Designing a minibinder against a halobacterial output domain

How can a small protein hold a surface that is partly oily side chains and partly bare backbone? The first calls for nonpolar groups of matching shape, the second for hydrogen-bond partners to replace water. That was the problem posed by the Halobacterial output domain-containing protein from Halomarina oriensis.

Target sequence: MCSQRTTESSGRVHAGASVRIVEAVARRESCDPLDLPPLYDVIDPDALNQFCATATGSITFQWAGCRVRVDVDDRLLVSVE

The starting binder, 80 residues long: QPPPYIRINFRFKNEEEHKKEQWDAIRRILELPFKKKGVNEKKVKELFEQLKSVDKEEAQLIIESILESYGLEEYIVELQ

Predicted starting complex, target first:
Amino acid sequence: MCSQRTTESSGRVHAGASVRIVEAVARRESCDPLDLPPLYDVIDPDALNQFCATATGSITFQWAGCRVRVDVDDRLLVSVE
Amino acid sequence: QPPPYIRINFRFKNEEEHKKEQWDAIRRILELPFKKKGVNEKKVKELFEQLKSVDKEEAQLIIESILESYGLEEYIVELQ
Repeated sequence: MCSQRTTESSGRVHAGASVRIVEAVARRESCDPLDLPPLYDVIDPDALNQFCATATGSITFQWAGCRVRVDVDDRLLVSVE
Repeated sequence: QPPPYIRINFRFKNEEEHKKEQWDAIRRILELPFKKKGVNEKKVKELFEQLKSVDKEEAQLIIESILESYGLEEYIVELQ
């Protein structure tokens, strides 16, 4: 229950780490995701998604006033502080 | 204002081919920071090729040196 991916919905396209990060930060900040600064200003979302699809490890960065951590193993876990 | 830091911790899983793929992923994450310093994608690929053929300890020193050389010290790559 510690992490979620959208891979279990029938017909559902796999959602990447970048989308999960935007959703997590928007929830923490209680704001519309469209009101957040562009993620691309700090990290390329396509490159982030590729890292999470091809590597094991973690990545931490600051965005939108939050510290974002992504842990990548067999599952993806997004933490926002 | 200083750029946001990025800390990457990864480990090599299995074979040398997975090490190369993992370095390619890290390179892609860092392409934007390098581009902001005026370093094009081709040059970044060249810099990262040397990481694919060395052991973890040497790779750690090389990536730290590369980042420092281009003023990217706030981007931290730690090999586990």

All structures and outcomes here were computed, and none was checked by experiment.

At the start, the binder's first strand paired with the target's backbone at T56, S58 and T60, while its first helix lay over a nonpolar patch formed by target I43, A47, L48, F51 and I59. Each step made two swaps in the running best, so neither could be judged alone.

We began with R7->W/I29->G. The binder's R7 had shared backbone hydrogen bonds with target T60, and its I29 had touched the whole nonpolar patch. The result was a large predicted loss, and the binder could no longer be placed reliably. Glycine leaves no side chain to bury and favors helices poorly, though tryptophan may have contributed.

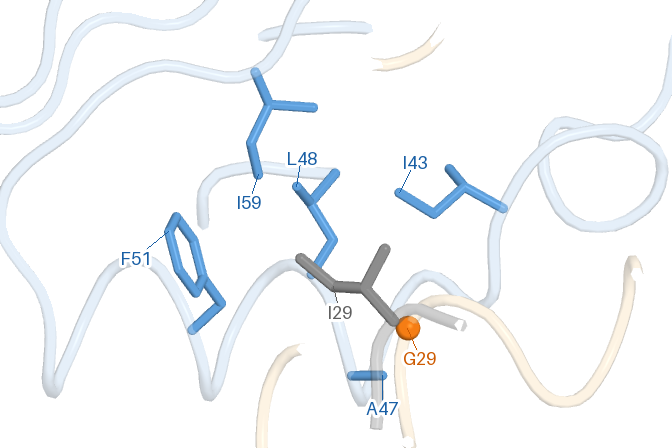
I29->G is shown near target I43, A47, L48, F51 and I59, with the old side chain gray, the new one orange and target residues blue. Only one of the repeated predictions is pictured each time, with dashes for its possible hydrogen bonds; a bond that most other predictions lack is treated as absent in the text.

Next came I26->F/I29->Y, replacing two helix isoleucines that both leaned on target F51. This design ranked far lower. Y29 reached most of the patch, but neither ring kept hold of F51, suggesting that aromatic bulk fitted this space badly.

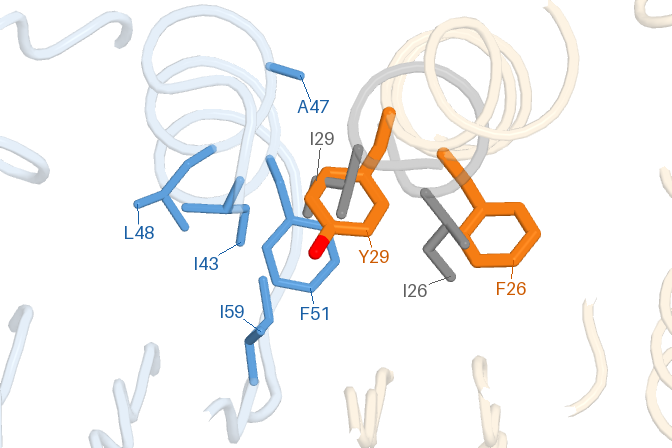
I26->F and I29->Y appear with target I43, A47, L48, F51 and I59.

I29->V/L32->F trimmed the isoleucine over the patch and enlarged a leucine resting on target Y40. Predicted binding was reduced. F32 spread onto target I43 and D44, but V29 retained only A47 and I59. Extra contact at the edge apparently could not replace coverage in the middle.

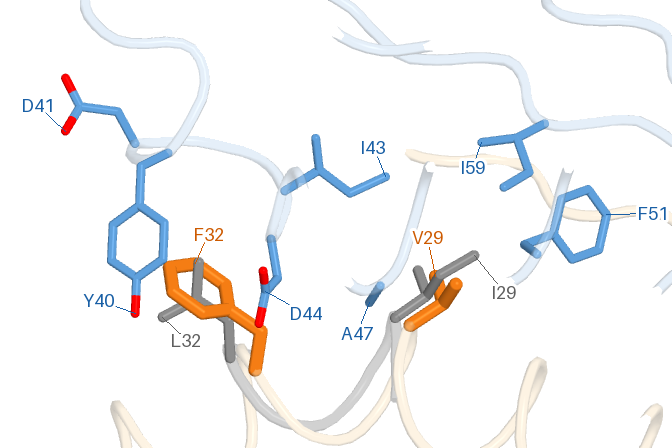
I29->V and L32->F are drawn with target Y40, I43, D44, A47, F51 and I59.

In K13->R/I29->N, a loop lysine that grazed target T56 changed along with the same isoleucine. The pair was predicted to weaken binding. R13 hydrogen-bonded to the target backbone at A53 and A55, and N29 at A47 and L48, yet position 29 let go of I43 and F51. The new bonds probably did not pay for putting an amide in an oily site.

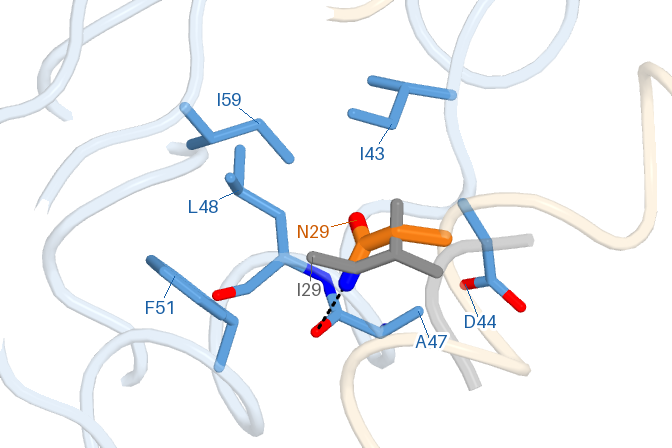
I29->N is seen against target I43, A47, L48, F51 and I59.

Y5->F/H18->N altered a loop tyrosine lying on target T60 and Q62 and a helix histidine with no consistent partner. This gave a predicted gain and became the running best. F5 only skimmed the target strand, and N18 brushed target T54, while binder E21 gained a backbone hydrogen bond to target Q50. Such light contacts do not explain the gain, though the helix may have settled differently.

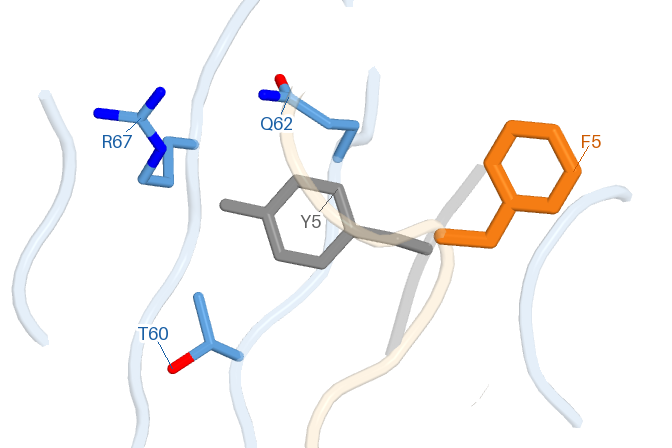
Y5->F is shown beside target T60, Q62 and R67.

On that design we tried R7->E/Q22->T. R7 paired with target T60, while Q22 touched target F51, T54 and A55 and hydrogen-bonded to the last two. Predicted binding improved, and both swaps joined the running best. E7 kept the strand pairing, and T22 stayed against F51 while bonding to both T54 and its backbone. Threonine offers a methyl and a hydroxyl on one short side chain, which may suit this boundary between oily and polar surface.

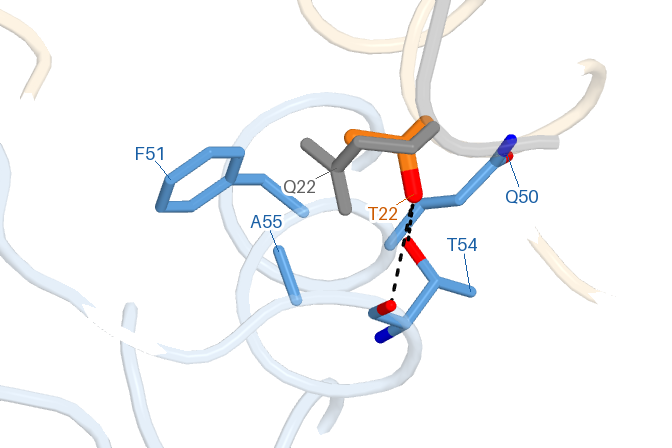
Q22->T is pictured with target Q50, F51, T54 and A55.

I8->V/F10->G shortened two strand residues, I8 lying against target F51 and I59, and F10 against F51 and A55. The design fell far lower in the ranking. V8 merely brushed target A53, and G10 had no lasting contact. Most likely the strand had lost its nonpolar anchoring.

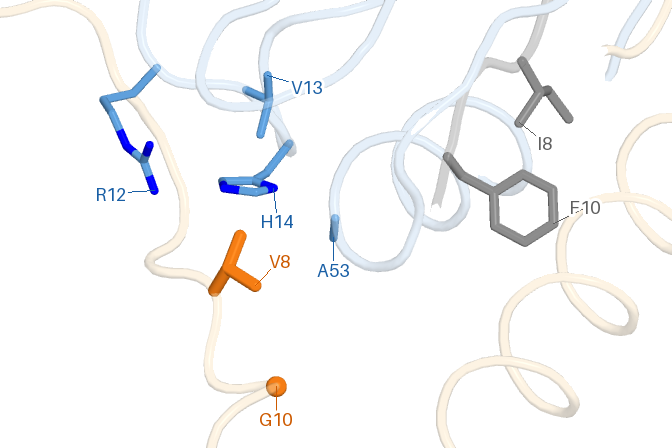
I8->V and F10->G are shown near target R12, V13, H14 and A53, with the old binder overlaid on the new pose.

E7->N/I8->Y changed the partner of target T60 and the neighboring isoleucine on F51 and I59. It was predicted to destabilize the complex severely. Y8 still reached both residues, but N7 lost the backbone pairing. Perhaps the ring pushed the strands apart, or asparagine, a poor strand former, loosened them.

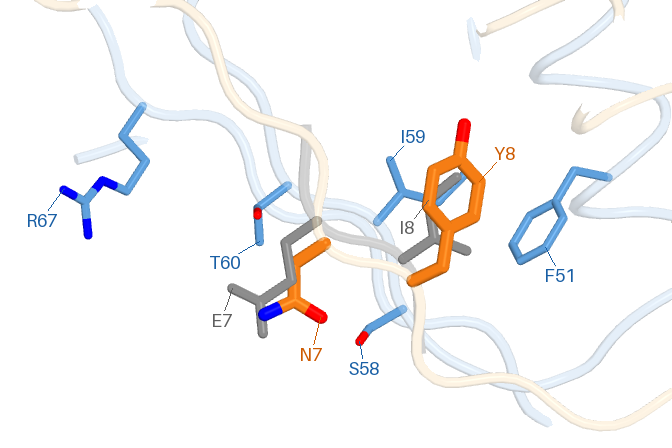
E7->N and I8->Y appear with target F51, S58, I59, T60 and R67.

Then came F10->H/E21->R, at the ring on target F51 and A55 and the glutamate bonded to target Q50. A large predicted loss followed. R21 kept that bond, but H10 found no steady partner, the binder shifted, and positions 7 and 8 lost their grip on the target. A smaller, more polar ring seemed a poor substitute for phenylalanine.

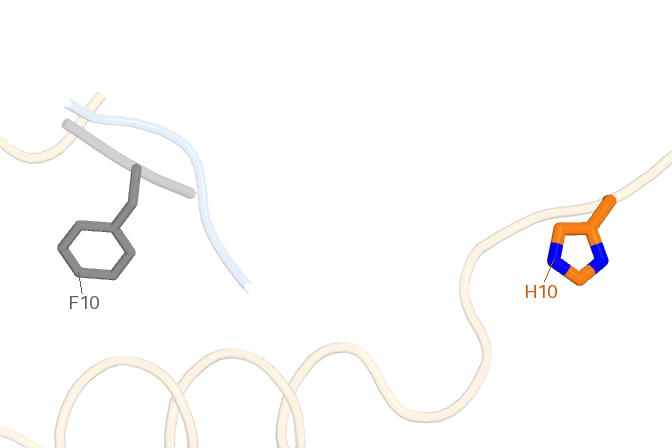
F10->H is shown with the old binder overlaid on the new pose and no target residue near enough to draw.

With I29->T/L32->Y we returned to the helix, where I29 now touched target I43, A47 and I59, and L32 grazed D41 and V42. This ranked lower. T29 held only I43, and Y32 made no consistent contact. Threonine branches like isoleucine, but was probably too short and polar.

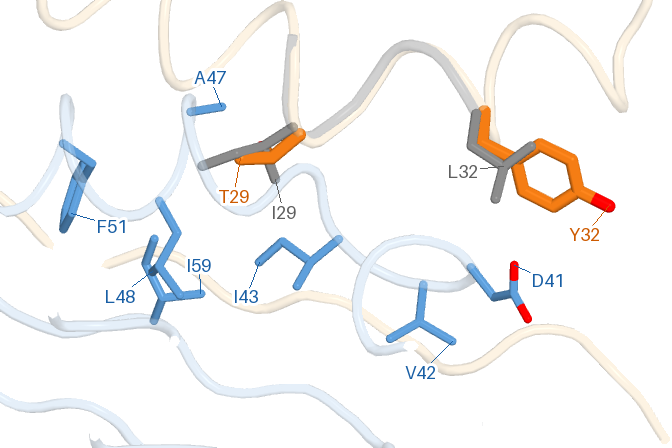
I29->T and L32->Y are drawn with target D41, V42, I43, A47, F51 and I59.

F5->L/E7->Y replaced the ring skimming target T60, F61 and Q62 and the glutamate paired with T60. Predicted binding was essentially unchanged, so the running best stayed. L5 remained peripheral and Y7 kept the pairing. Position 7 bonded through its backbone, which may explain why such different side chains could serve.

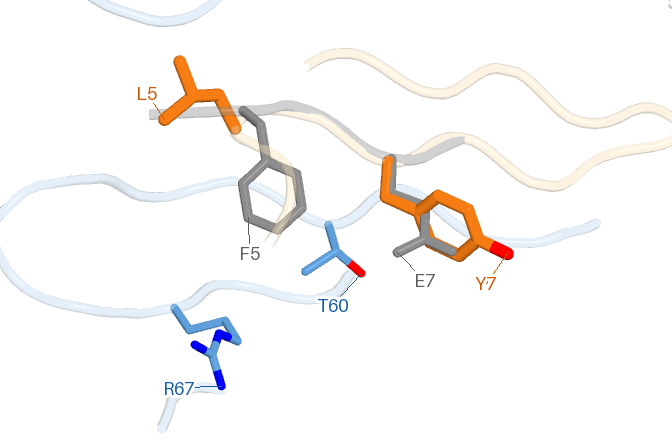
F5->L and E7->Y are seen near target T60 and R67.

In R11->W/I29->S, the old arginine had paired with the backbone of target T56, and the isoleucine had covered I43, A47 and I59. Predicted binding was sharply reduced. W11 preserved the pairing, whereas S29 touched only I43, pointing to an underfilled patch as the likelier cause.

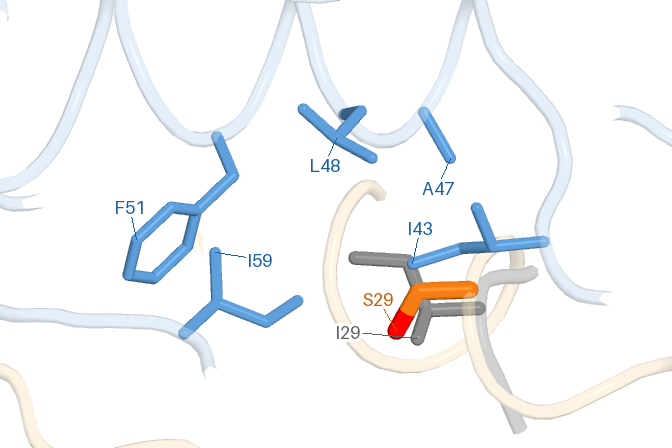
I29->S is shown against target I43, A47, L48, F51 and I59.

F10->Y/N18->L added a hydroxyl to the ring on target F51 and A55 and removed an amide now resting on T54. The step brought a predicted loss. Y10 kept only A55, L18 lost touch, and binder K13 gave up its hydrogen bonds to the target backbone at C52 and A53. Either swap might have disturbed the fit around this end of the target's helix.

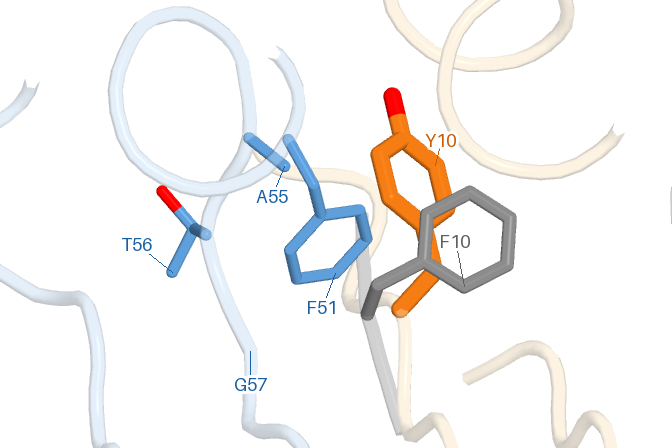
F10->Y appears with target F51, A55, T56 and G57.

F5->L/F12->T removed two loop rings, one lightly touching target T60 through Q62, the other T54 and A55. The design ranked about level and was not kept. L5 and T12 also made only glancing contacts, so neither ring seemed to bear much load.

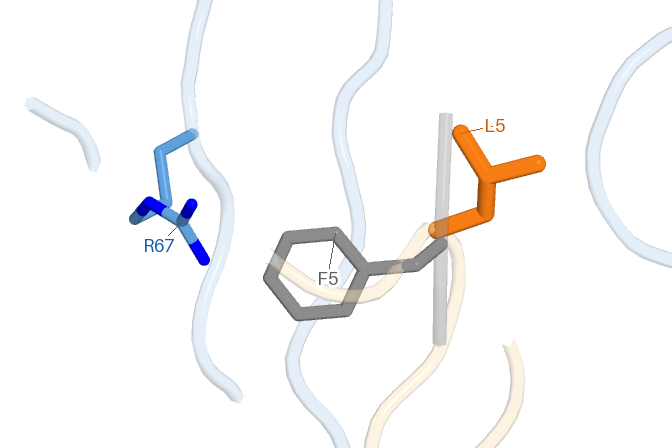
F5->L is pictured near target R67.

K13->P/R28->Y involved two well-connected residues. K13 by now lay along target A53 through T56 and hydrogen-bonded to the backbone of C52, A53 and T54, while R28 formed a salt bridge with target D44 and touched A47. The swaps were predicted to weaken binding greatly. P13 made no stable contact, and Y28 kept a hydrogen bond to D44 without the charge pairing. Proline cannot donate hydrogen bonds, which probably dismantled the loop's network.

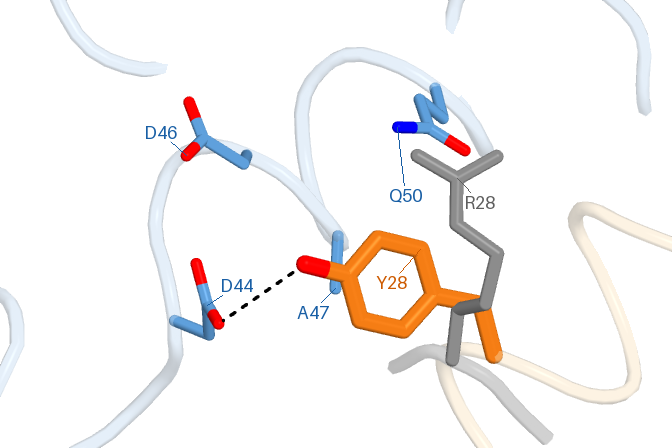
R28->Y is shown with target D44, D46, A47 and Q50, with the old binder overlaid on the new pose.

F10->S/R11->A shrank the ring on target F51 and A55 and the arginine paired with T56. Predicted binding was reduced. A11 maintained the pairing, but S10 lost A55, and binder K13 shed several contacts. The ring may have helped position the following loop.

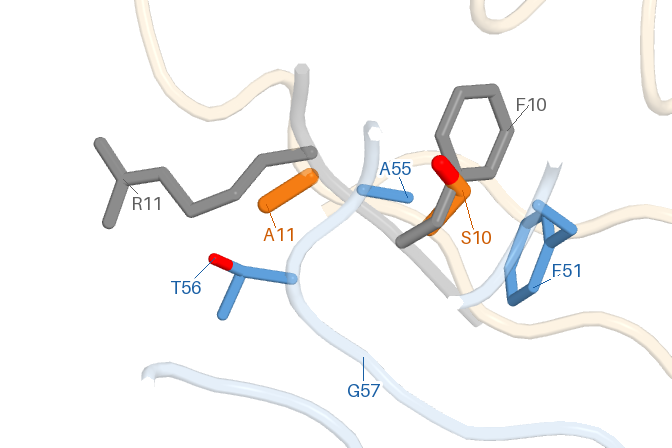
F10->S and R11->A are drawn with target F51, A55, T56 and G57.

Finally, E21->D/D24->K changed two helix acids, the first bonded to target Q50 and the second just grazing it. There was no clear change in predicted binding. D21 lost the bond and K24 had no regular partner, suggesting that these contacts were dispensable.

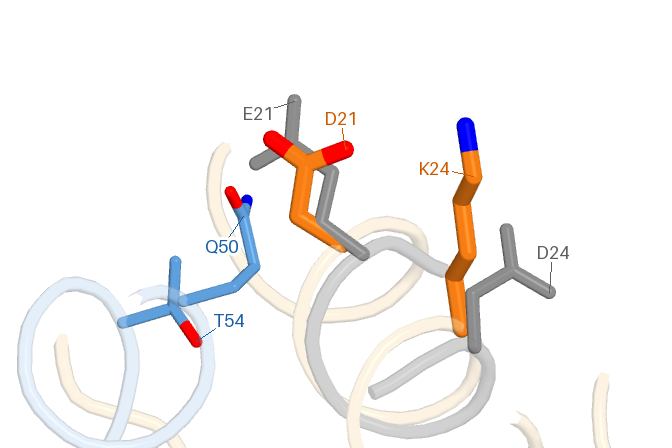
E21->D and D24->K appear beside target Q50 and T54.

The overall best therefore carried Y5->F/R7->E/H18->N/Q22->T. It ranked far higher than the start, with a confidently predicted interface.

Final sequence: QPPPFIEINFRFKNEEENKKETWDAIRRILELPFKKKGVNEKKVKELFEQLKSVDKEEAQLIIESILESYGLEEYIVELQ

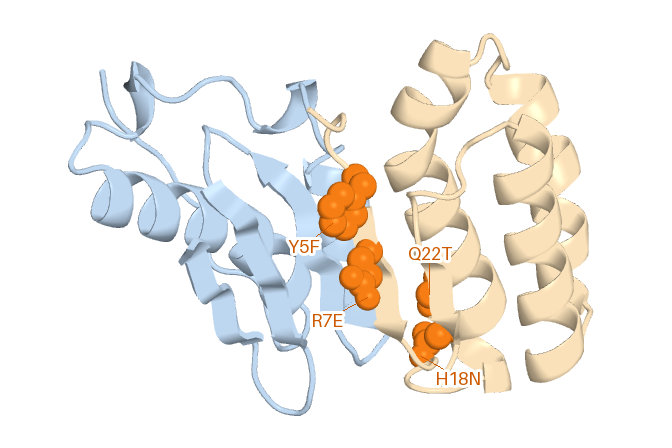
The final complex is shown with the target pale blue, the binder pale orange and the side chains that differ from the start as orange spheres.

What does this target want? Bearing in mind that every swap came with a partner, the predictions favor a binder strand whose backbone at 7, 9 and 11 pairs with target T60, S58 and T56. They favor nonpolar side chains of the original size over the patch around target F51 and I59: isoleucine at binder 8, 26 and 29, and phenylalanine at 10. Every design that changed one of these ranked lower, whether the replacement was smaller, more polar or bulkier.

Around that core, the predictions favor short polar residues near target T54, as with binder N18 and T22, a hydrogen-bond donor such as lysine at 13, and arginine at 28 facing target D44. Binder positions 5, 12, 21 and 24 appeared more forgiving. The changes to avoid are those that uncover or crowd the patch, break the strand pairing or put proline at 13.